The binder covered a surface of a bacterial DUF488 domain-containing protein made up of a loop bearing valine, tryptophan and arginine side chains, a second tryptophan nearby, and flanking helices rich in lysine. Every structure and binding outcome described here was computed rather than measured.

The target sequence was: MPVAIKRVYEDARDKDGVRILVDRVWPRGMSKEKAKLDHWMKEVGPSNELRKWFGHDPDKYDDFKKKYKEELKSGTQHKELEKLKQITKEHDKNITLLFSAKDEKYNQAQVLKEILDQQQ

The starting minibinder, 72 residues long, was: DYEYYYYYNYARYLFDQKREYGEPDGDYQKLSDEGLLFLIDVIKDLIEEADGEEQDLLEELHSYVASYYVNN

Folding the sequences together gives this model.
């Protein structure tokens, strides 16, 4: 069963399971009551340097994925990724990764989804 | 408008505190949830206008305020 992904601005649904925001910065105009988050894991996101370099440029996305996966091998980002993996396993992958970016294809949440879908 | 001006100046104050002392003054925690959310959005405006070290410090300020809002 693949992990679900959706924009945080879409309505929360019971079938979302555990709702986890993976943006470093709180989504503009979003109240905590509307977001209905179970977790805000801002520290798992790409570094500020990597995020600024990427600039939401689809032409950079393949390189962005490689760089982000490398960042996730160490430090705080790795620690948070392991926590995210554990939450996913504990809930039988019944989780939804939330993000605020308008580009639903070329974003950091898709990278995390790829990693979580490949774990046992 | 007067509300935006208020929170803009308050955000600048908190930023100056963060820059000077390493962390912002905690008085923002007395704001209502609505006030905190407005402050968070104003700080996000400041982040979008800044670059370099200033932008990094504003993101840290945002993290202090937003984490408090979400967890309280």
């Amino acid at each position: 069963m693949p992990v679900a992904i959706k924009r945080v601005y879409e309505d929360a649904r019971d079938k979302d399971g555990v709702r986890i925001l993976v943006d470093r910065v709180w989504p503009r105009g979003m109240s905590k009551e509307k977001a209905k988050l179970d977790h805000w894991m801002k520290e798992v996101g790409p570094s500020n340097e990597l995020r600024k370099w990427f600039g939401h440029d689809p032409d950079k996305y393949d390189d962005f994925k490689k760089k982000y996966k490398e960042e996730l091998k160490s430090g705080t980002q790795h620690k948070e990724l392991e926590k995210l993996k554990q939450i996913t396993k504990e809930h039988d992958k019944n989780i939804t990764l939330l993000f605020s970016a308008k580009d639903e294809k070329y974003n950091q949440a898709q990278v995390l989804k790829e990693i979580l879908d490949q774990q046992q | 408008d007067y509300e935006y001006y208020y929170y803009y100046n308050y955000a600048r104050y908190l930023f100056d505190q963060k820059r000077e002392y390493g962390e912002p003054d905690g008085d923002y925690q007395k704001l209502s949830d609505e006030g905190l959310l407005f402050l968070i959005d104003v700080i996000k405006d400041l982040i979008e206008e800044a670059d370099g070290e200033e932008q990094d410090l504003l993101e840290e300020l945002h993290s202090y305020v937003a984490s408090y809002y979400v967890n309280n």

The binder's third helix lay along the target loop from Val25 to Ser31. Its fourth helix met target Trp26 and Trp40, reaching target Asn48, Arg51 and Lys52 at one end and target Lys32 at the other. Each candidate was made from the best design so far, termed the baseline, and its replacements were carried forward only if it improved on that design.

The first candidate carried Asn72Trp at the binder's C-terminus, where asparagine only grazed target Lys32. The predicted interaction with the target suffered greatly. No reliable binding arrangement emerged for the variant, and the marginal original contact did not explain so large an effect.

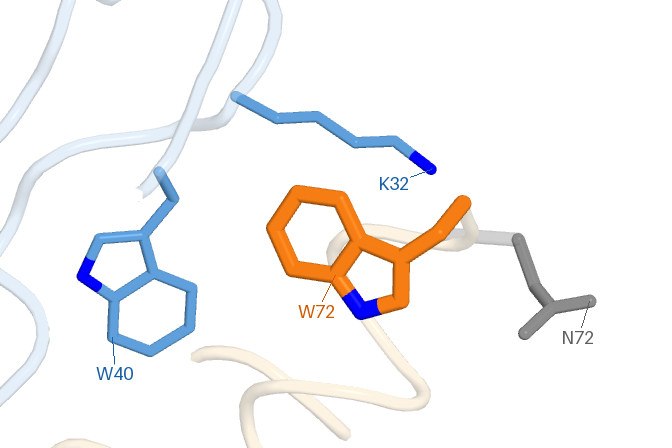
Asn72Trp is overlaid on the earlier design's pose, with the old side chain in gray, the new one in orange, and target Lys32 and Trp40 in blue. Each close-up shows one of several predicted models, with close polar atoms joined by dashes; the text goes by what most predictions agree on, which may be fewer bonds.

Ile40Phe enlarged a third-helix residue that rested against target Trp26. With this replacement, the computed verdict for binding was impairment. Phenylalanine still met the tryptophan, and hydrogen bonds formed elsewhere to target Asn48 and Lys52, but binder Asp33, Leu37 and Asp41 lost contacts with target Lys32, Met30 and Gly29, respectively. The larger ring may have shifted the helix along the loop.

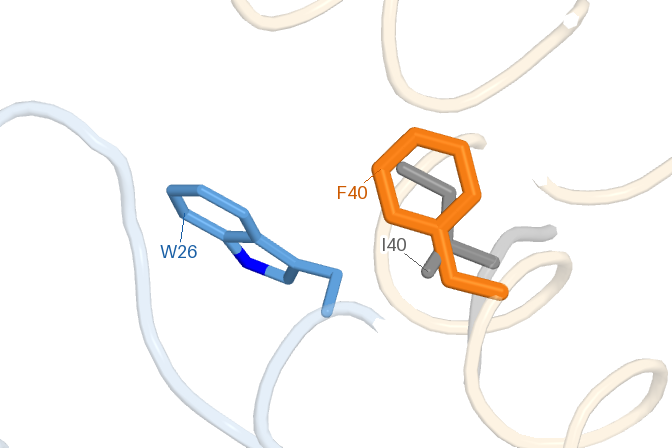
Ile40Phe is shown beside target Trp26.

Asp45Glu lengthened a third-helix side chain that formed a salt bridge with target Arg28. The variant's modelled affinity was lower than that of the baseline. Glutamate scarcely reached the arginine, binder Lys44 lost contacts with target Trp26 and Arg28, and binder Asp33 lost its salt bridge. Since the charge was conserved, the placement of the carboxylate probably mattered.

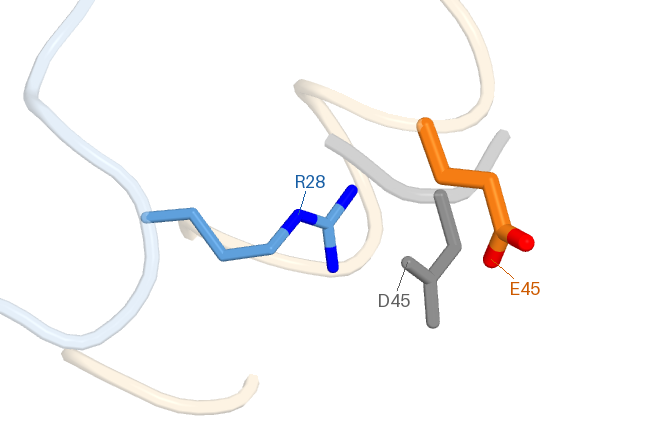
Asp45Glu is shown with target Arg28.

Val70Met altered a fourth-helix residue nestled against target Trp26 and Trp40. In comparison to the baseline, this candidate showed a predicted loss of affinity. Methionine touched both tryptophans and also reached target Leu37, so the contacts did not account for the loss, although ordering a flexible side chain may have carried a cost.

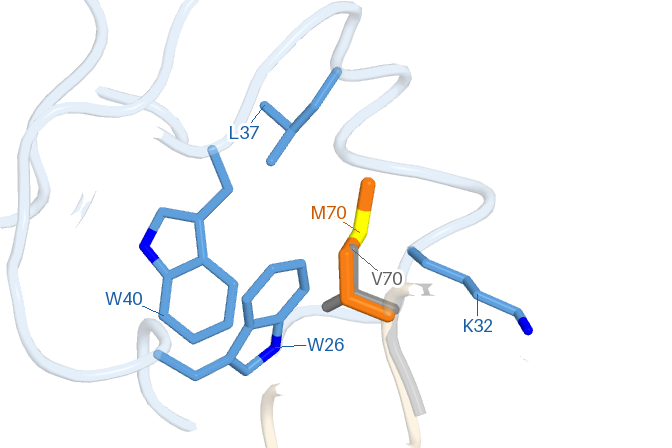
Val70Met is shown among target Trp26, Lys32, Leu37 and Trp40.

Tyr69Ile replaced the neighbouring binder residue, which lay against target Trp26 and Lys32 and formed backbone-mediated hydrogen bonds with the latter. The binder's modelled hold on the target was far weaker. The variant could not be placed on the target with confidence, which suggested that a short, branched side chain was a poor substitute for the broad aromatic ring.

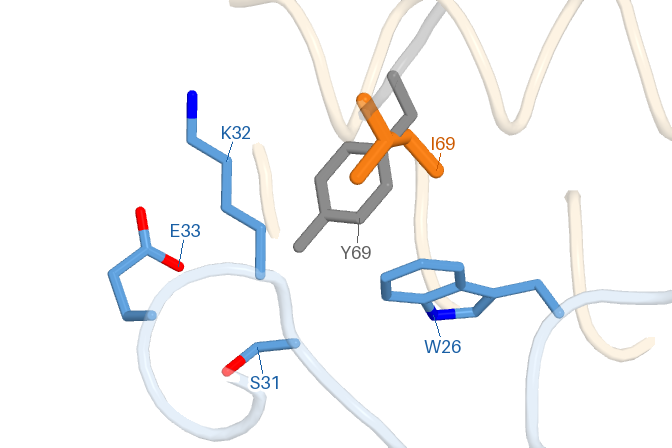
Tyr69Ile is shown with target Trp26, Ser31, Lys32 and Glu33.

His62Phe changed a fourth-helix residue that touched target Val25 and Trp26 and hydrogen-bonded to the backbone of the latter. Computationally, this candidate bound much less favourably than the baseline. Phenylalanine preserved the packing but could not form the hydrogen bond, and binder Ile40 and Asp41 lost their packing against the loop. A bulky nonpolar ring had probably left a polar backbone group covered but unpaired.

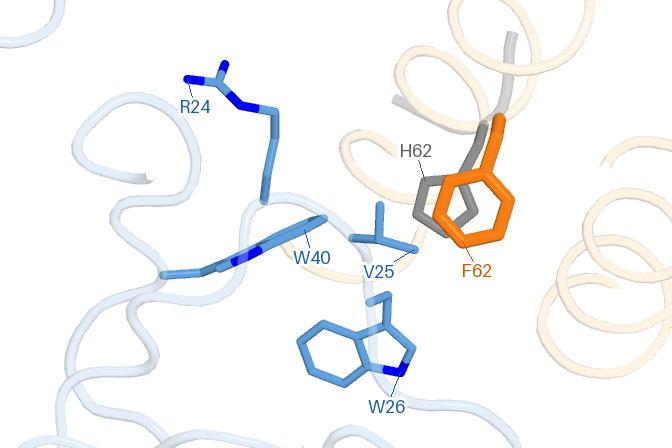
His62Phe is shown with target Arg24, Val25, Trp26 and Trp40.

Asp56Thr removed a charge early in the fourth helix that paired with target Lys52. The predicted interaction was essentially unaffected, and the baseline was retained. Threonine made no persistent contact, and binder Gln55 no longer leaned on that lysine. The salt bridge apparently contributed little, as is common for ion pairs exposed to water.

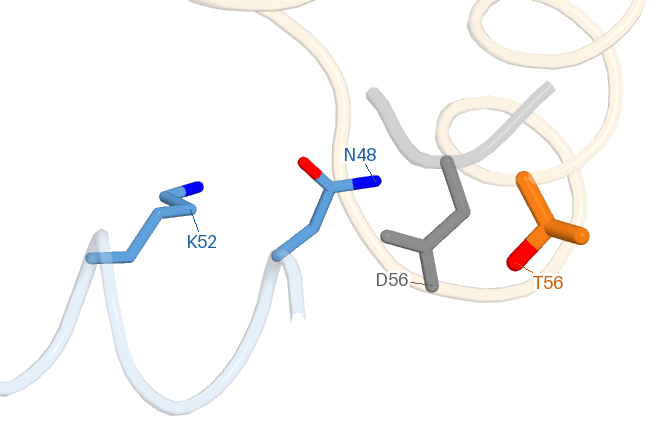
Asp56Thr is shown near target Asn48 and Lys52.

One helical turn further on, Glu59Ser shortened a residue that hydrogen-bonded to target Asn48 and formed a salt bridge with target Arg51. The computed verdict was no appreciable change, so the replacement was not kept. Serine maintained the hydrogen bond, while binder Glu48 took over the pairing with the arginine. This and other gains may have offset contacts lost with target Arg28, Gly29 and Lys32.

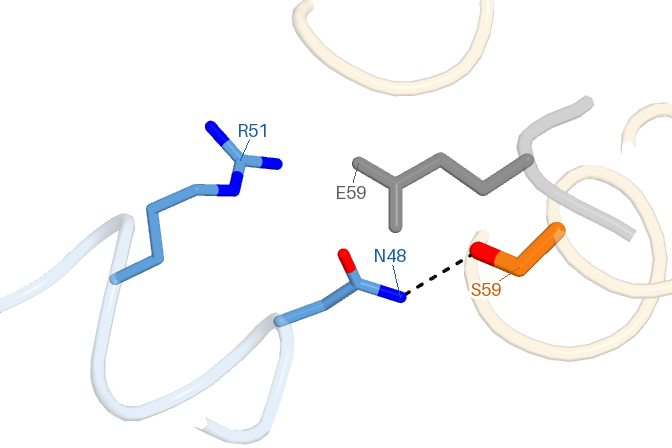
Glu59Ser is shown with target Asn48 and Arg51.

Lys44Thr altered a third-helix residue that lay against target Val25 and Arg28 and hydrogen-bonded to the backbone of target Trp26. The predicted affinity was far higher, and this candidate became the baseline. Threonine kept the packing without the hydrogen bond. The backbone of binder Asn72 gained a bond to target Lys32, while binder Gln55 and Asp56 let go of target Lys52. Removing a positive charge from beside target Arg28 plausibly relieved repulsion.

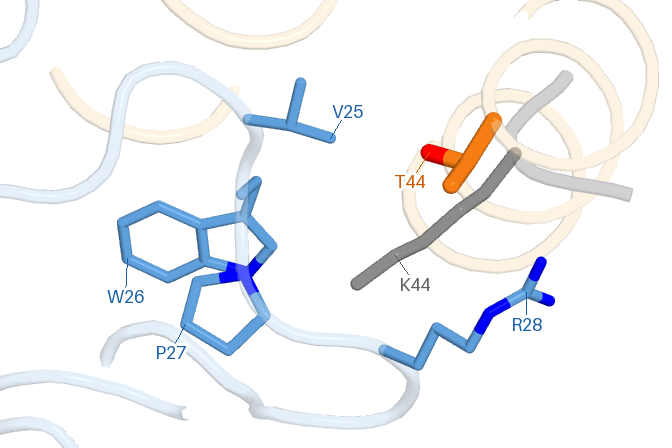
Lys44Thr is shown against target Val25, Trp26, Pro27 and Arg28.

Tyr69Glu put an acid in place of the binder ring that contacted target Trp26 and Lys32. Relative to the new baseline, the candidate showed a large loss of computed affinity. Glutamate retained only a hydrogen bond from its backbone to the lysine, and binder Asp33 lost its salt bridge to that same residue. As with isoleucine, the missing aromatic packing was the likely cause.

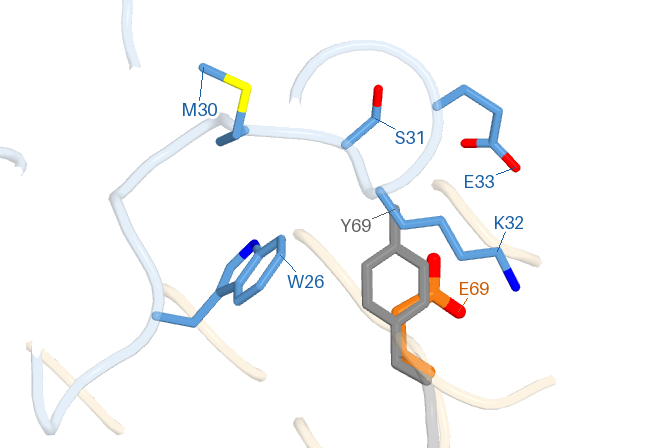
Tyr69Glu is shown with target Trp26, Met30, Ser31, Lys32 and Glu33.

His62Ala truncated the histidine, which in this baseline touched target Val25, Trp26 and Trp40 and still bonded to the loop backbone. The binder's predicted hold was weaker. Alanine had no lasting contact with the target, and new contacts by binder Asp56 and Ala66 apparently did not compensate. The penalty may have been milder than with phenylalanine because a small residue left the unpaired backbone accessible to water.

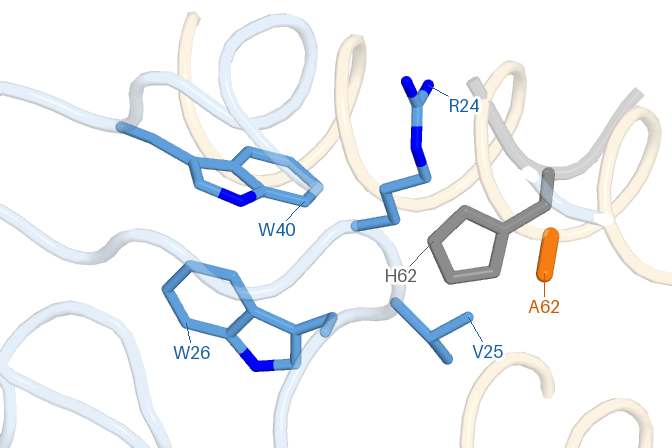
His62Ala is shown with target Arg24, Val25, Trp26 and Trp40.

Asp41Trp placed a large ring in the third helix, where aspartate lay against target Arg28 and hydrogen-bonded to the backbone of target Gly29. In the calculations, the variant bound unfavourably compared with the baseline. Tryptophan merely brushed the arginine and lacked the hydrogen bond, suggesting that this turn of the loop suited a compact, acidic partner.

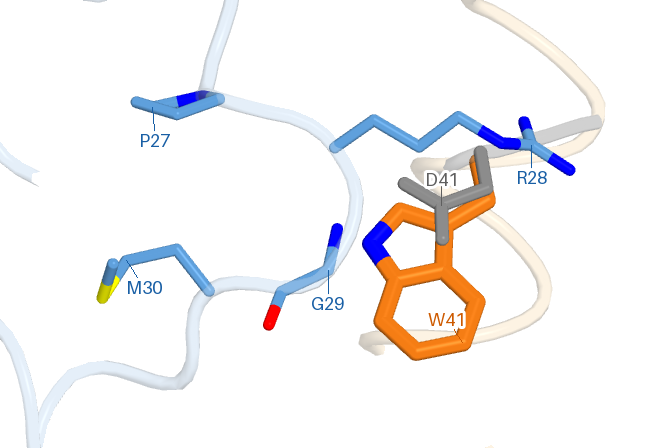
Asp41Trp is shown beside target Pro27, Arg28, Gly29 and Met30.

His62Gln substituted an amide for the ring that contacted target Val25, Trp26 and Trp40. The predicted interaction benefited, and the replacement joined Lys44Thr in the baseline. Glutamine kept the packing against target Val25 and Trp26 and the backbone hydrogen bond that phenylalanine and alanine had lacked. Among other shifts, binder Asp56 regained target Lys52 and the backbone of binder Ser63 bonded to target Lys42, while binder Thr44 lost target Val25. The flexible amide may have satisfied the loop backbone with less strain than histidine.

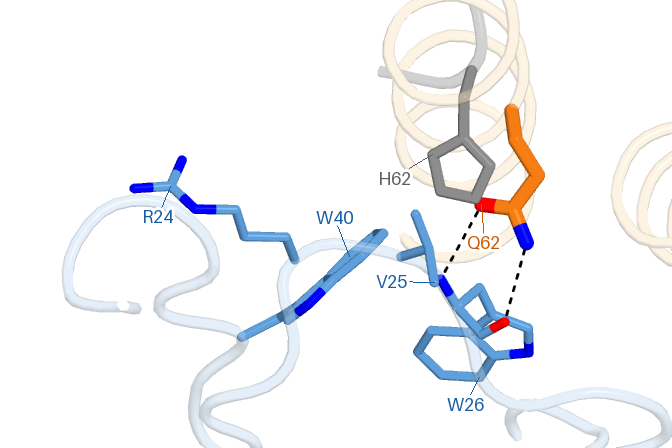
His62Gln is shown with target Arg24, Val25, Trp26 and Trp40.

The next candidate combined Asp41Asn, Gln55Ser and Asp56Glu. In the baseline, binder Asp41 contacted target Arg28 and Gly29, binder Gln55 hydrogen-bonded to target Lys52, and binder Asp56 engaged target Asn48 and Lys52. The modelled verdict for binding was impairment. Binder Asn41 kept the bond to the glycine but lost the arginine, while binder Ser55 bonded to target Asn48, which binder Glu56 only skimmed. Target Lys52 instead met the binder backbone at Ile47 and Ala50. Losing a negative charge beside the arginine may have been costly, but no replacement was tested alone.

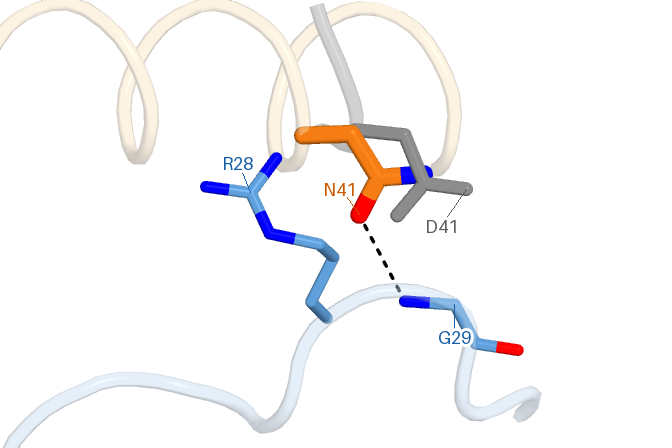
Asp41Asn is shown with target Arg28 and Gly29.

Another candidate combined Thr44Tyr with Gln55Ser and Asp56Glu. The threonine touched only target Arg28, while the other two residues engaged target Asn48 and Lys52 as before. The expected affinity was higher, and all three replacements entered the baseline. Binder Tyr44 spanned target Val25 and Arg28, binder Ser55 and Glu56 both contacted target Asn48, and target Lys52 again bonded to the binder backbone. Losses included the salt bridge from binder Glu48 to target Arg28. Tyrosine plausibly offered a broad, uncharged packing surface, although the contrast with the preceding candidate could also have reflected the retention of binder Asp41.

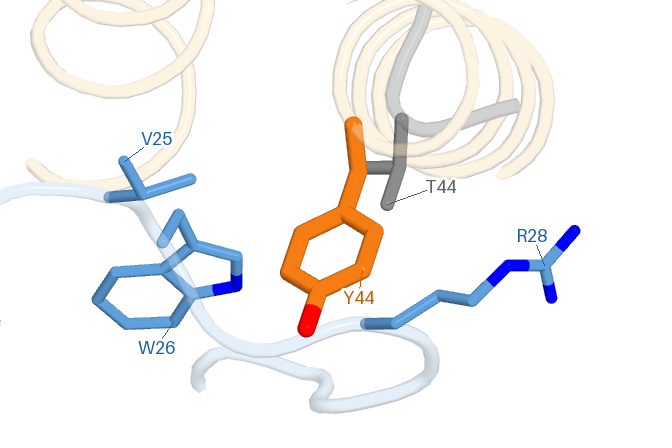
Thr44Tyr is shown against target Val25, Trp26 and Arg28.

Asp51Glu, Glu56Met and Tyr69Arg were then introduced together. Binder Asp51 sat in a loop without stable target contacts, binder Glu56 rested on target Asn48, and binder Tyr69 met target Trp26, Ser31 and Lys32. Compared with the baseline, the candidate showed a predicted loss of affinity. Contacts at the first two positions were unchanged. Binder Arg69 formed a salt bridge with target Glu33, but lost the tryptophan and brought positive charge close to target Lys32, which no longer paired with binder Asp33. This was consistent with a need for the aromatic ring, though the three effects could not be separated.

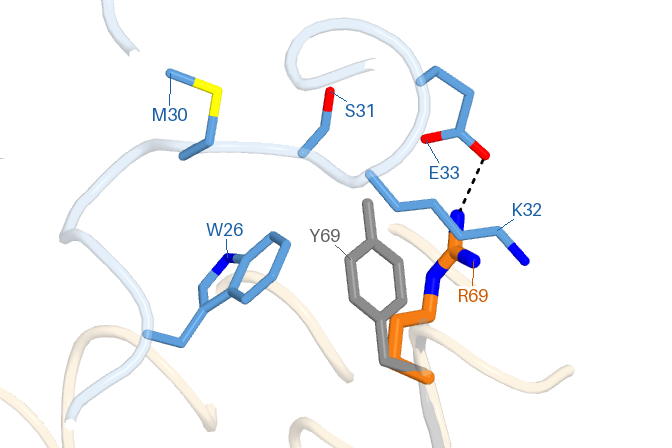
Tyr69Arg is shown with target Trp26, Met30, Ser31, Lys32 and Glu33.

Glu59Lys reversed the charge of a binder residue that touched target Val25, hydrogen-bonded to target Asn48 and paired with target Arg51. The computed hold on the target was weaker. Lysine kept the valine contact but lay near the like-charged arginine, and the binder's backbone bonds to target Lys52 disappeared. Because serine had been tolerated here, repulsion was a likelier cause than the missing salt bridge alone.

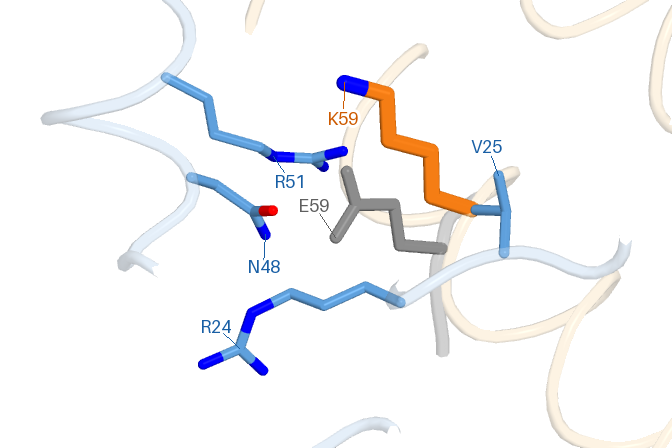
Glu59Lys is shown among target Arg24, Val25, Asn48 and Arg51.

The best design overall differed from the start by Lys44Tyr, Gln55Ser, Asp56Glu and His62Gln. It was predicted to bind far better than the starting design, and its interface was modelled with confidence.

Its sequence was: DYEYYYYYNYARYLFDQKREYGEPDGDYQKLSDEGLLFLIDVIYDLIEEADGEESELLEELQSYVASYYVNN

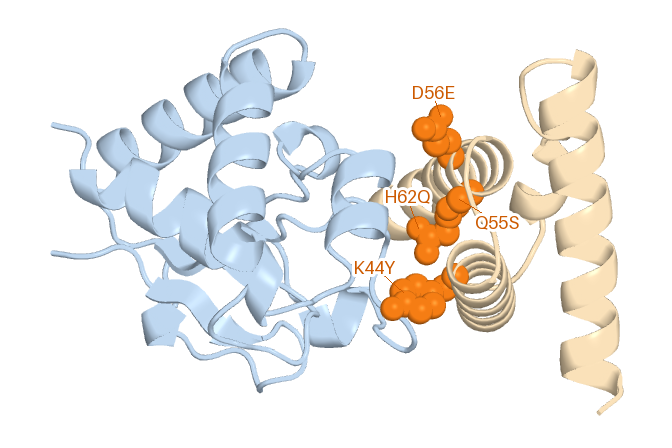
The final complex is shown with the target in pale blue, the binder in pale orange, and the side chains that differ from the start as orange spheres.

Taken together, the predictions favoured a binder fitted closely around target Val25, Trp26 and Arg28. Against the tryptophan, they preferred an aromatic tyrosine at binder position 69, branched aliphatic residues at 40 and 70, and a side chain at 62 able to hydrogen-bond to the target backbone, with glutamine the best of those tried. Beside the arginine, they favoured short acidic residues at binder positions 41 and 45 and an uncharged packing residue, threonine or tyrosine, at 44. Binder positions 56 and 59 were more permissive, each accepting a small polar residue in place of an acid. The predictions argued against positive charge at binder positions 44 and 59, added bulk at 40, 41, 45, 70 and 72, and any replacement that gave up the ring at 69 or the hydrogen bond at 62.